# A nanobody against a bacterial DUF5615 protein

The target is a bacterial DUF5615 domain-containing protein. The nanobody's site on it consists of a helix, an adjoining strand and nearby loops.

Target sequence: MRLLVDMNLSPDWIPVLEAWGWEAIHWIDVGAPNAPDTELLAHARDKDRIVLTQDLDFAQLLFAARETGPSVVILRIADEFDSAVRLHVCEMIRLAAEDLTNGALLTISASRARLRKLPI

Starting nanobody: EVQLVESGGGLVQAGGSLRLSCAASGFTGTVLMNYWYRQAPGKQRVVVASIDGGGDTDYSNSVKGRFTISRDNAKNTVYLQMNSLKPEDTAVYYCARIVRDEGVISTHWGQGTQVTVSS

In silico complex, binder last:
């Protein structure tokens, strides 16, 4: 899996994701810090990356586009720096990996994750 | 309504054996993972053993060769056979289950069962 981490998440996520065997880049190394979400989605689609974000607006953007990609993972979590939260997030992503490779929206909360196949 | 209930804990002499059971009820959907965790006094909860939906198992280094995770799908029960017990195995043992049901992946925990290994 190849991920693109949004500006609303720390670059500290990169080594976390890489420890699970995934390739990851952070938007801070890609484009403007204040780029609109549509630019981030377009980059993810062009480079075949899964978006990792805390921004719920990505769900609306995916719905409006009616496309089969890119896949988006939305985090609905309290503390992105908590090691137990990071472990939970990575486990949910791993368990949804086939769906995320095929085009999906995954929303992860404290004890569950909701998966919706694209297009939504 | 979904429940995981651990049983089989207790007091045992070092070198002894215990078999923990995790009985599951009320679940729908597909079981993705079953875990045994333990939490020693004043310590964080840590993984001991896992078994996935395909039956593949994994163990922490501290229990490899002594503990065996298994399941009985007909009884909807996951077991932890603990052999050659040591005082450092003293902890509350928790089972956990991850299920997928109609696009929802969720984690569920049992209440825990105490294991005490005397020297």

All structures and binding effects described here come from computation, and none has been measured. Residues are numbered sequentially along each chain, without an antibody numbering scheme.

On the target's helix, Glu91, Met92 and Leu95 meet the nanobody's CDR1 and CDR3 loops, and Asp99 forms a salt bridge with CDR3. That loop also runs along the target's strand, making backbone hydrogen bonds with Ser111, Ala113 and Leu115. Each round starts from the working design, the best so far, and is compared with it.

## CDR3 along the strand

Problem: What happens when the binder's Ser106 changes to Ile?

Solution: The design is predicted to bind worse. Either side chain rests against the target's Arg112, so the added hydrophobic bulk finds no new partner. Ser106 stays.

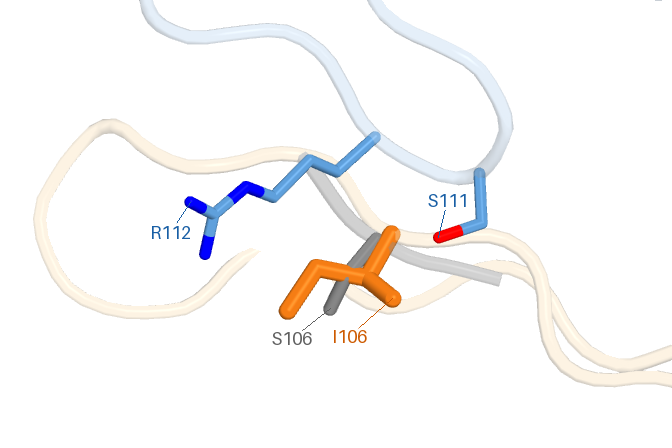
Ser106 to Ile, with the old side chain in gray, the new one in orange, and the target's Ser111 and Arg112 in blue. The close-ups each come from a single predicted structure, whose polar contacts are dashed; the discussion ignores those that don't recur across predictions.

Problem: How does the binder fare with Val104 changed to Asp?

Solution: It ranks lower, and Val104 remains. Valine lies against the target's Arg112, whereas aspartate turns to Arg114 and forms a salt bridge. That charge pair may not repay the lost contact and the cost of taking water away from a carboxylate.

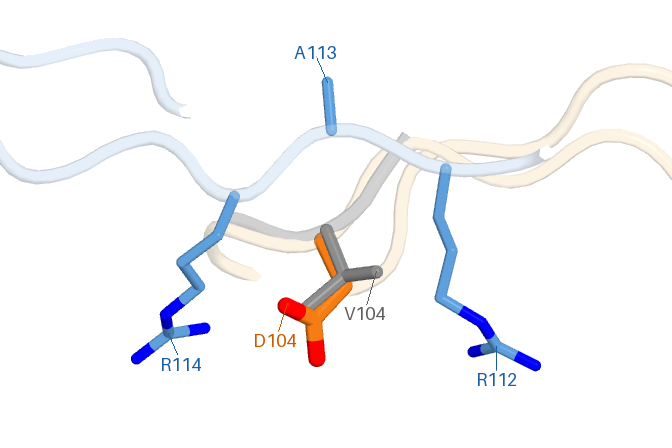
Val104 to Asp beside the target's Arg112, Ala113 and Arg114.

Problem: What follows from changing the binder's Thr107 to Leu?

Solution: Predicted binding is far worse, so threonine stays. Its backbone hydrogen-bonds to the target's Ser111, but the leucine variant cannot be placed reliably on the target, leaving no new contacts to explain the drop.

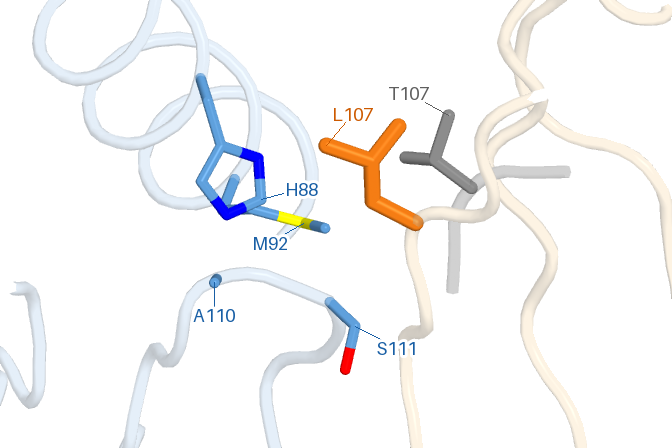
Thr107 to Leu near the target's His88, Met92, Ala110 and Ser111.

## CDR1 and CDR3 across the site

Problem: In CDR1, what does changing Tyr35 to Arg do?

Solution: The design ranks far lower and is set aside. Tyrosine leans on the target's Glu91 and hydrogen-bonds to it. Arginine could in principle pair with that glutamate, yet no dependable complex emerges, suggesting that a flexible charged chain cannot stand in for the ring.

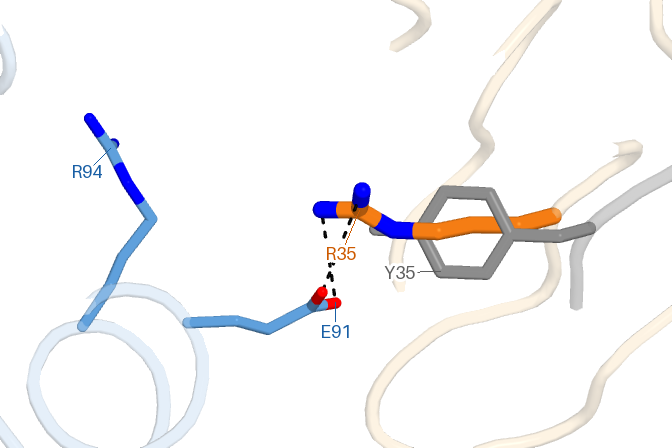
Tyr35 to Arg beside the target's Glu91 and Arg94.

Problem: What if CDR3 takes Val104 to Thr and Thr107 to Tyr together?

Solution: The pair is predicted to bind far worse, and neither change is kept. The original residues meet the target's Arg112 and Ser111, respectively. The variant's placement is uncertain, and the loss cannot be assigned to either change.

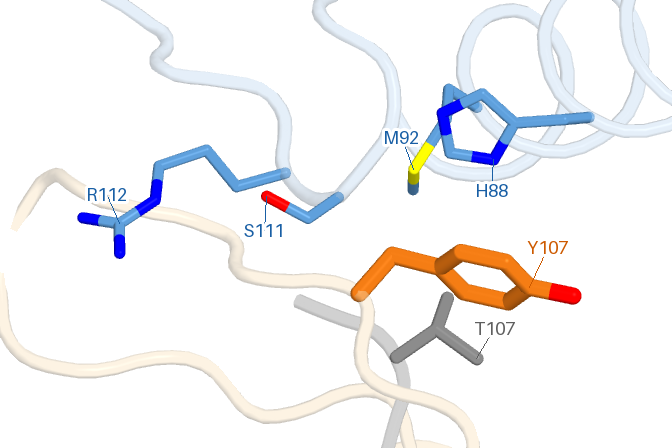
Thr107 to Tyr near the target's His88, Met92, Ser111 and Arg112.

Problem: How about Ile98 to Leu with Arg100 to Ser, also in CDR3?

Solution: This design ranks far lower and is dropped. Ile98 fits against the target's Glu91, Met92 and Leu95, while Arg100 makes the salt bridge to Asp99. The variant has no trustworthy binding arrangement; the altered shape, the missing charge or both could be responsible.

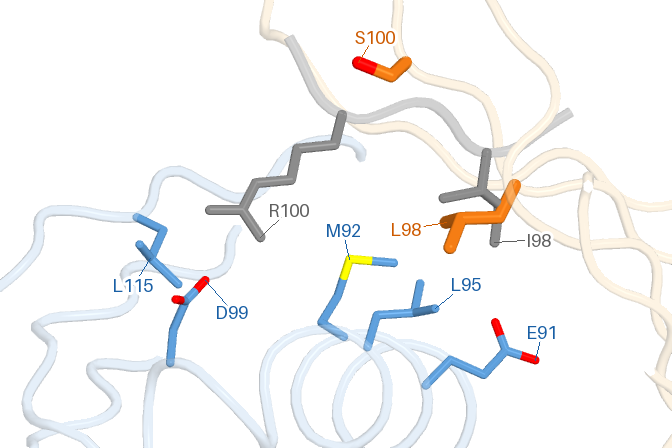
Ile98 to Leu and Arg100 to Ser, with the target's Glu91, Met92, Leu95 and Asp99.

Problem: What comes of combining Ile98 to Tyr with Thr107 to Arg in the binder?

Solution: The combination is predicted to bind better and becomes the working design. Tyr98 keeps isoleucine's helix contacts and adds a hydrogen bond to the target's His88. Arg107 retains the backbone bond to Ser111, lies against His88, and hydrogen-bonds to that histidine and the target's Ala110 backbone. The binder's framework residue Tyr37 also gains contact with the target's Leu87. Engaging His88 plausibly helps, though this round cannot divide the credit.

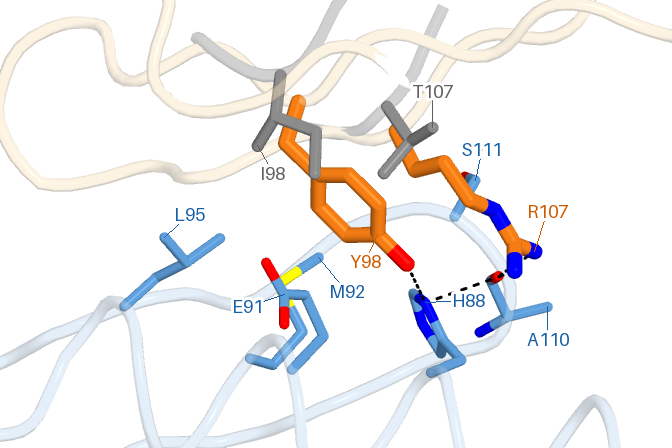
Ile98 to Tyr and Thr107 to Arg among the target's His88, Glu91, Met92, Leu95, Ala110 and Ser111.

Problem: Where does changing the binder's new Arg107 to Tyr lead?

Solution: To a lower rank, so arginine stays. Tyrosine touches the target's His88 and Ser111 and preserves the backbone bond, but gives up the hydrogen bonds to His88 and Ala110. Its packing apparently falls short of replacing them.

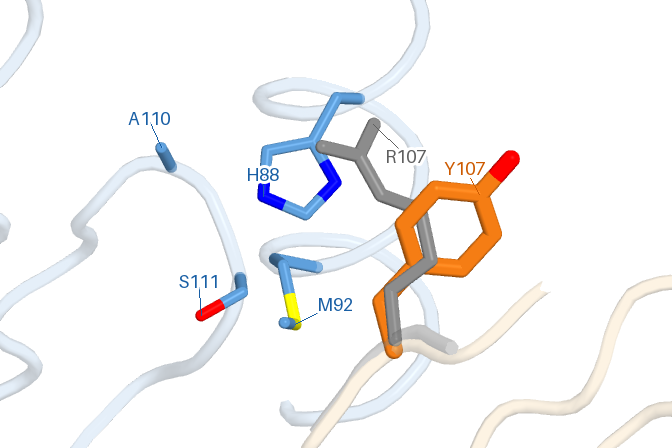
Arg107 to Tyr near the target's His88, Met92, Ala110 and Ser111.

## Around the target's Leu115, Asp99 and Leu95

Problem: What is the effect of changing Gly103 to Asp in CDR3?

Solution: The design ranks higher, and Asp103 is carried forward. The backbone hydrogen bond with the target's Leu115 persists, and the residue now also nestles against that leucine. No salt bridge appears, so the benefit may come from added contact or from a less flexible loop.

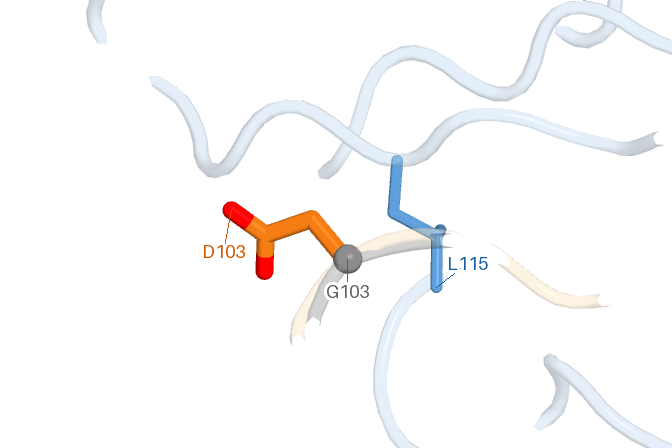
Gly103 to Asp beside the target's Leu115.

Problem: Does it matter if the binder's Arg100 changes to Lys?

Solution: The variant is predicted to bind worse, and Arg100 stays. Lysine still forms a salt bridge with the target's Asp99, while the binder's Asp103 trades its packing against Leu115 for a salt bridge to the target's Arg114. Arginine's broader charged group may hold the loop in a more favorable position.

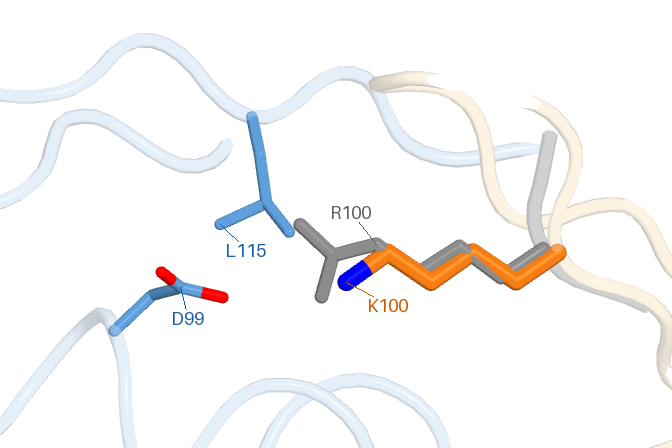
Arg100 to Lys with the target's Asp99 and Leu115.

Problem: Back in CDR1, how does Leu32 to Ile fare?

Solution: It ranks lower, leaving Leu32 in place. Both isomers touch the target's Leu95, so the contacts do not explain the difference. Isoleucine's branch close to the backbone may fit less comfortably.

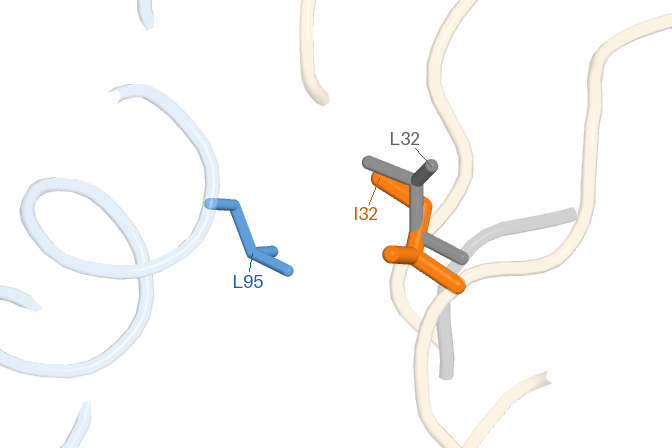
Leu32 to Ile beside the target's Leu95.

## Along the helix from His88

Problem: What happens when the binder's Arg107 changes to Phe?

Solution: Predicted binding is about the same, and the working design keeps arginine. Phenylalanine rests against the target's His88 and Ser111 with the backbone bond intact, so nonpolar contact seems able to offset arginine's lost hydrogen bonds. Tyrosine has the same contacts yet ranks below arginine, perhaps because of its hydroxyl, although that comparison precedes Asp103.

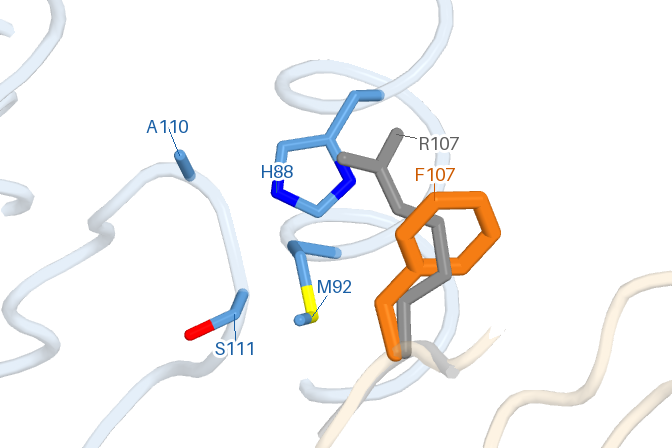
Arg107 to Phe near the target's His88, Met92, Ala110 and Ser111.

Problem: And if Arg107 returns to Thr, the starting residue?

Solution: The design ranks lower, so arginine remains. Threonine keeps only the backbone bond to the target's Ser111 and loses touch with His88 and Ala110. This reversal isolates a contribution from Arg107 in the working design, probably owed to its longer reach.

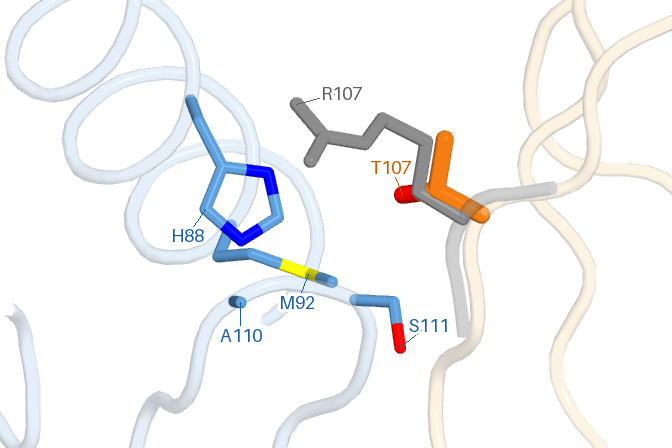
Arg107 to Thr with the target's His88, Met92, Ala110 and Ser111.

Problem: What does changing Met33 to Trp do in CDR1?

Solution: The variant is predicted to bind far worse, and Met33 stays. Methionine only grazes the target's Glu91 and Arg94, whereas tryptophan presses against Arg94 and Leu95. The binder's Tyr35 gains a hydrogen bond to Arg94, but its Tyr37 loses the target's Leu87. The bulky ring may shift how the nanobody sits, outweighing the local gains.

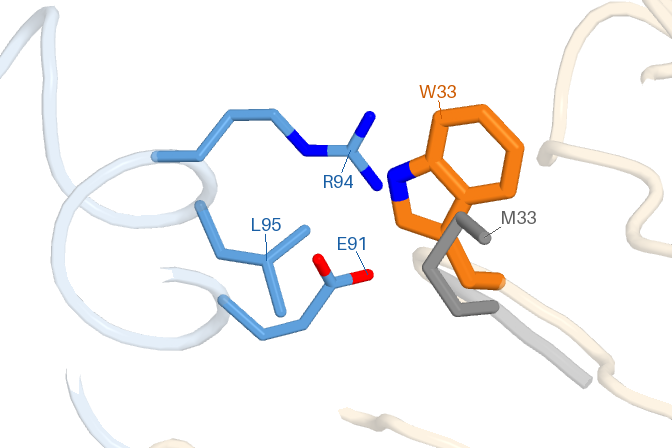
Met33 to Trp beside the target's Glu91, Arg94 and Leu95.

## CDR3 between strand and helix

Problem: How does the binder respond to changing Val104 to Ile?

Solution: Its rank is essentially unchanged, and valine is retained. In the working design, Val104 only brushes the target's Arg112, Ala113 and Arg114. Isoleucine makes fuller contact with the arginines, but touching such flexible side chains may be worth little.

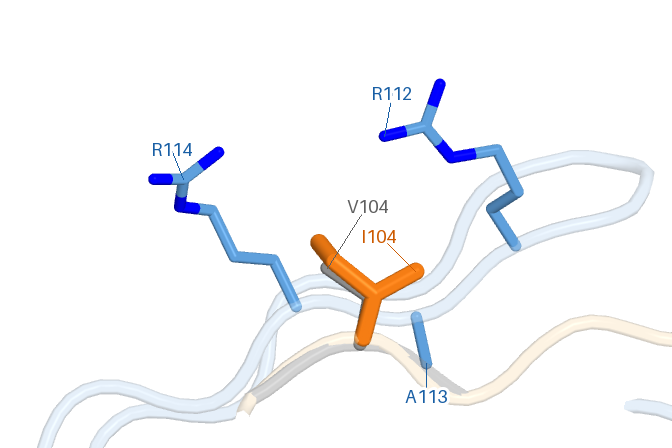
Val104 to Ile beside the target's Arg112, Ala113 and Arg114.

Problem: What follows when the binder's Arg107 changes to Leu?

Solution: The design is predicted to bind better, and Leu107 joins the working design. Leucine gives up arginine's hydrogen bonds to the target's His88 and Ala110, but fits against His88 and Ser111 and keeps the backbone bond. A compact hydrophobic side chain may fill this space more neatly than a ring or a long charged chain.

In the starting design, leucine here ranks far below threonine. The binder has since acquired Tyr98 and Asp103, so leucine's value appears to depend on its surroundings. Tyr98, which also meets His88, is a plausible partner, though no round isolates that link.

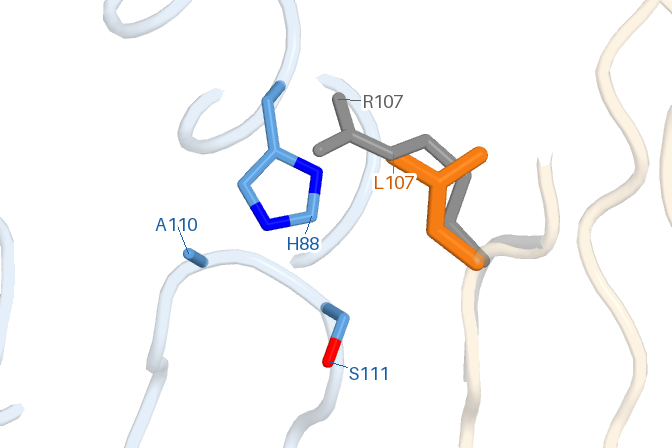
Arg107 to Leu near the target's His88, Ala110 and Ser111.

Problem: What is the result of changing the binder's Tyr98 to His?

Solution: The design ranks lower, and Tyr98 stays. Histidine still meets the target's Glu91, Met92 and Leu95, but neither touches nor hydrogen-bonds to His88. The binder's Leu107 also loses His88, and its framework residues Gln44 and Val47 lose the target's Ser83 and Leu87. A new contact between the binder's Ile105 and the target's Ala96 apparently cannot compensate. Tyrosine's length may help seat this whole side of the interface.

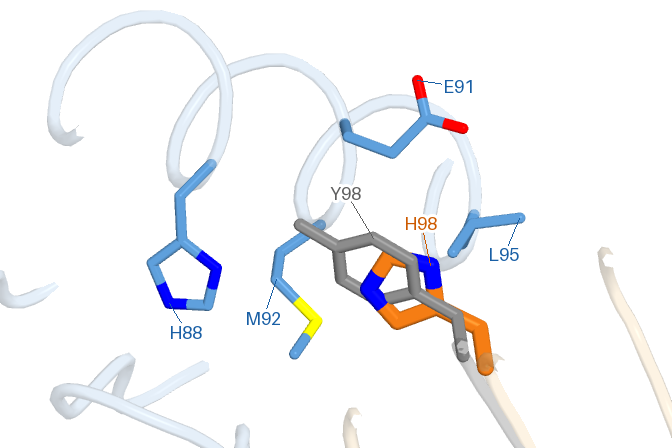
Tyr98 to His among the target's His88, Glu91, Met92 and Leu95.

Problem: What if the binder takes Arg100 to Ser together with Leu107 to Asn?

Solution: Predicted binding is far worse, and neither change is kept. Ser100 loses the salt bridge to the target's Asp99 and finds no lasting partner, while Asn107 keeps only the backbone bond to Ser111. The binder's Tyr98 and Asp103 also stop packing against His88 and Leu115, respectively. CDR3 seems to loosen broadly, though each change's share is unknown.

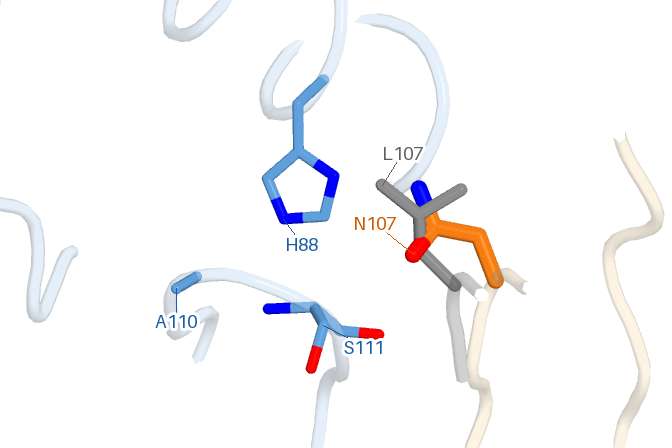
Leu107 to Asn near the target's His88, Ala110 and Ser111.

## The whole interface

The best design overall carries Ile98 to Tyr, Gly103 to Asp and Thr107 to Leu. It ranks far higher than the starting nanobody, and its interface is predicted with confidence.

Final nanobody: EVQLVESGGGLVQAGGSLRLSCAASGFTGTVLMNYWYRQAPGKQRVVVASIDGGGDTDYSNSVKGRFTISRDNAKNTVYLQMNSLKPEDTAVYYCARYVRDEDVISLHWGQGTQVTVSS

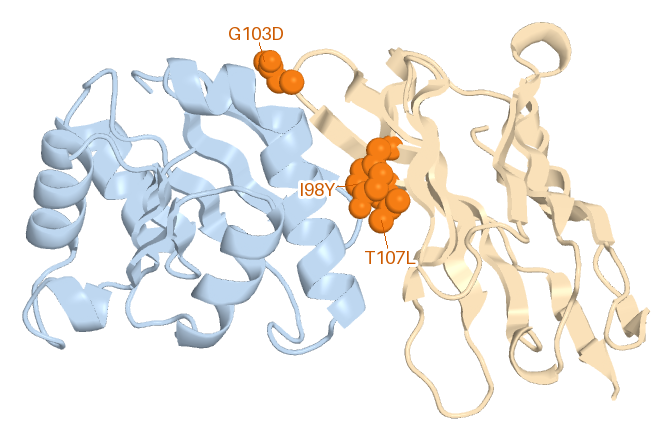
The final complex, with the target in pale blue, the binder in pale orange and the side chains that differ from the start as orange spheres.

What, then, does this target want? The predictions favor a CDR3 whose backbone pairs with the target's Ser111, Ala113 and Leu115 while its side chains cover the helix. They favor tyrosine at binder position 98, spanning the target's His88 to Leu95, and in that setting leucine at 107. Arginine at 100 supplies the salt bridge to Asp99, and aspartate at 103 adds contact with Leu115. The binder's Ile105 covers Met92 and Leu95, though no alternative is tested.

In CDR1, the predictions favor keeping Leu32 and Met33 against the target's Leu95, and Tyr35 hydrogen-bonded to Glu91. The binder's framework completes the interface, with Tyr37 and Val47 against the target's Leu87 and Gln44 hydrogen-bonded to Ser83.

On the binder, the predictions disfavor tryptophan at 33, arginine at 35, histidine at 98, aspartate at 104, isoleucine at 106 and, with Tyr98 and Asp103 present, a short polar residue at 107. Even close substitutes at 32 and 100 rank lower. An extra salt bridge or a larger side chain is best avoided when it costs packing the binder already has.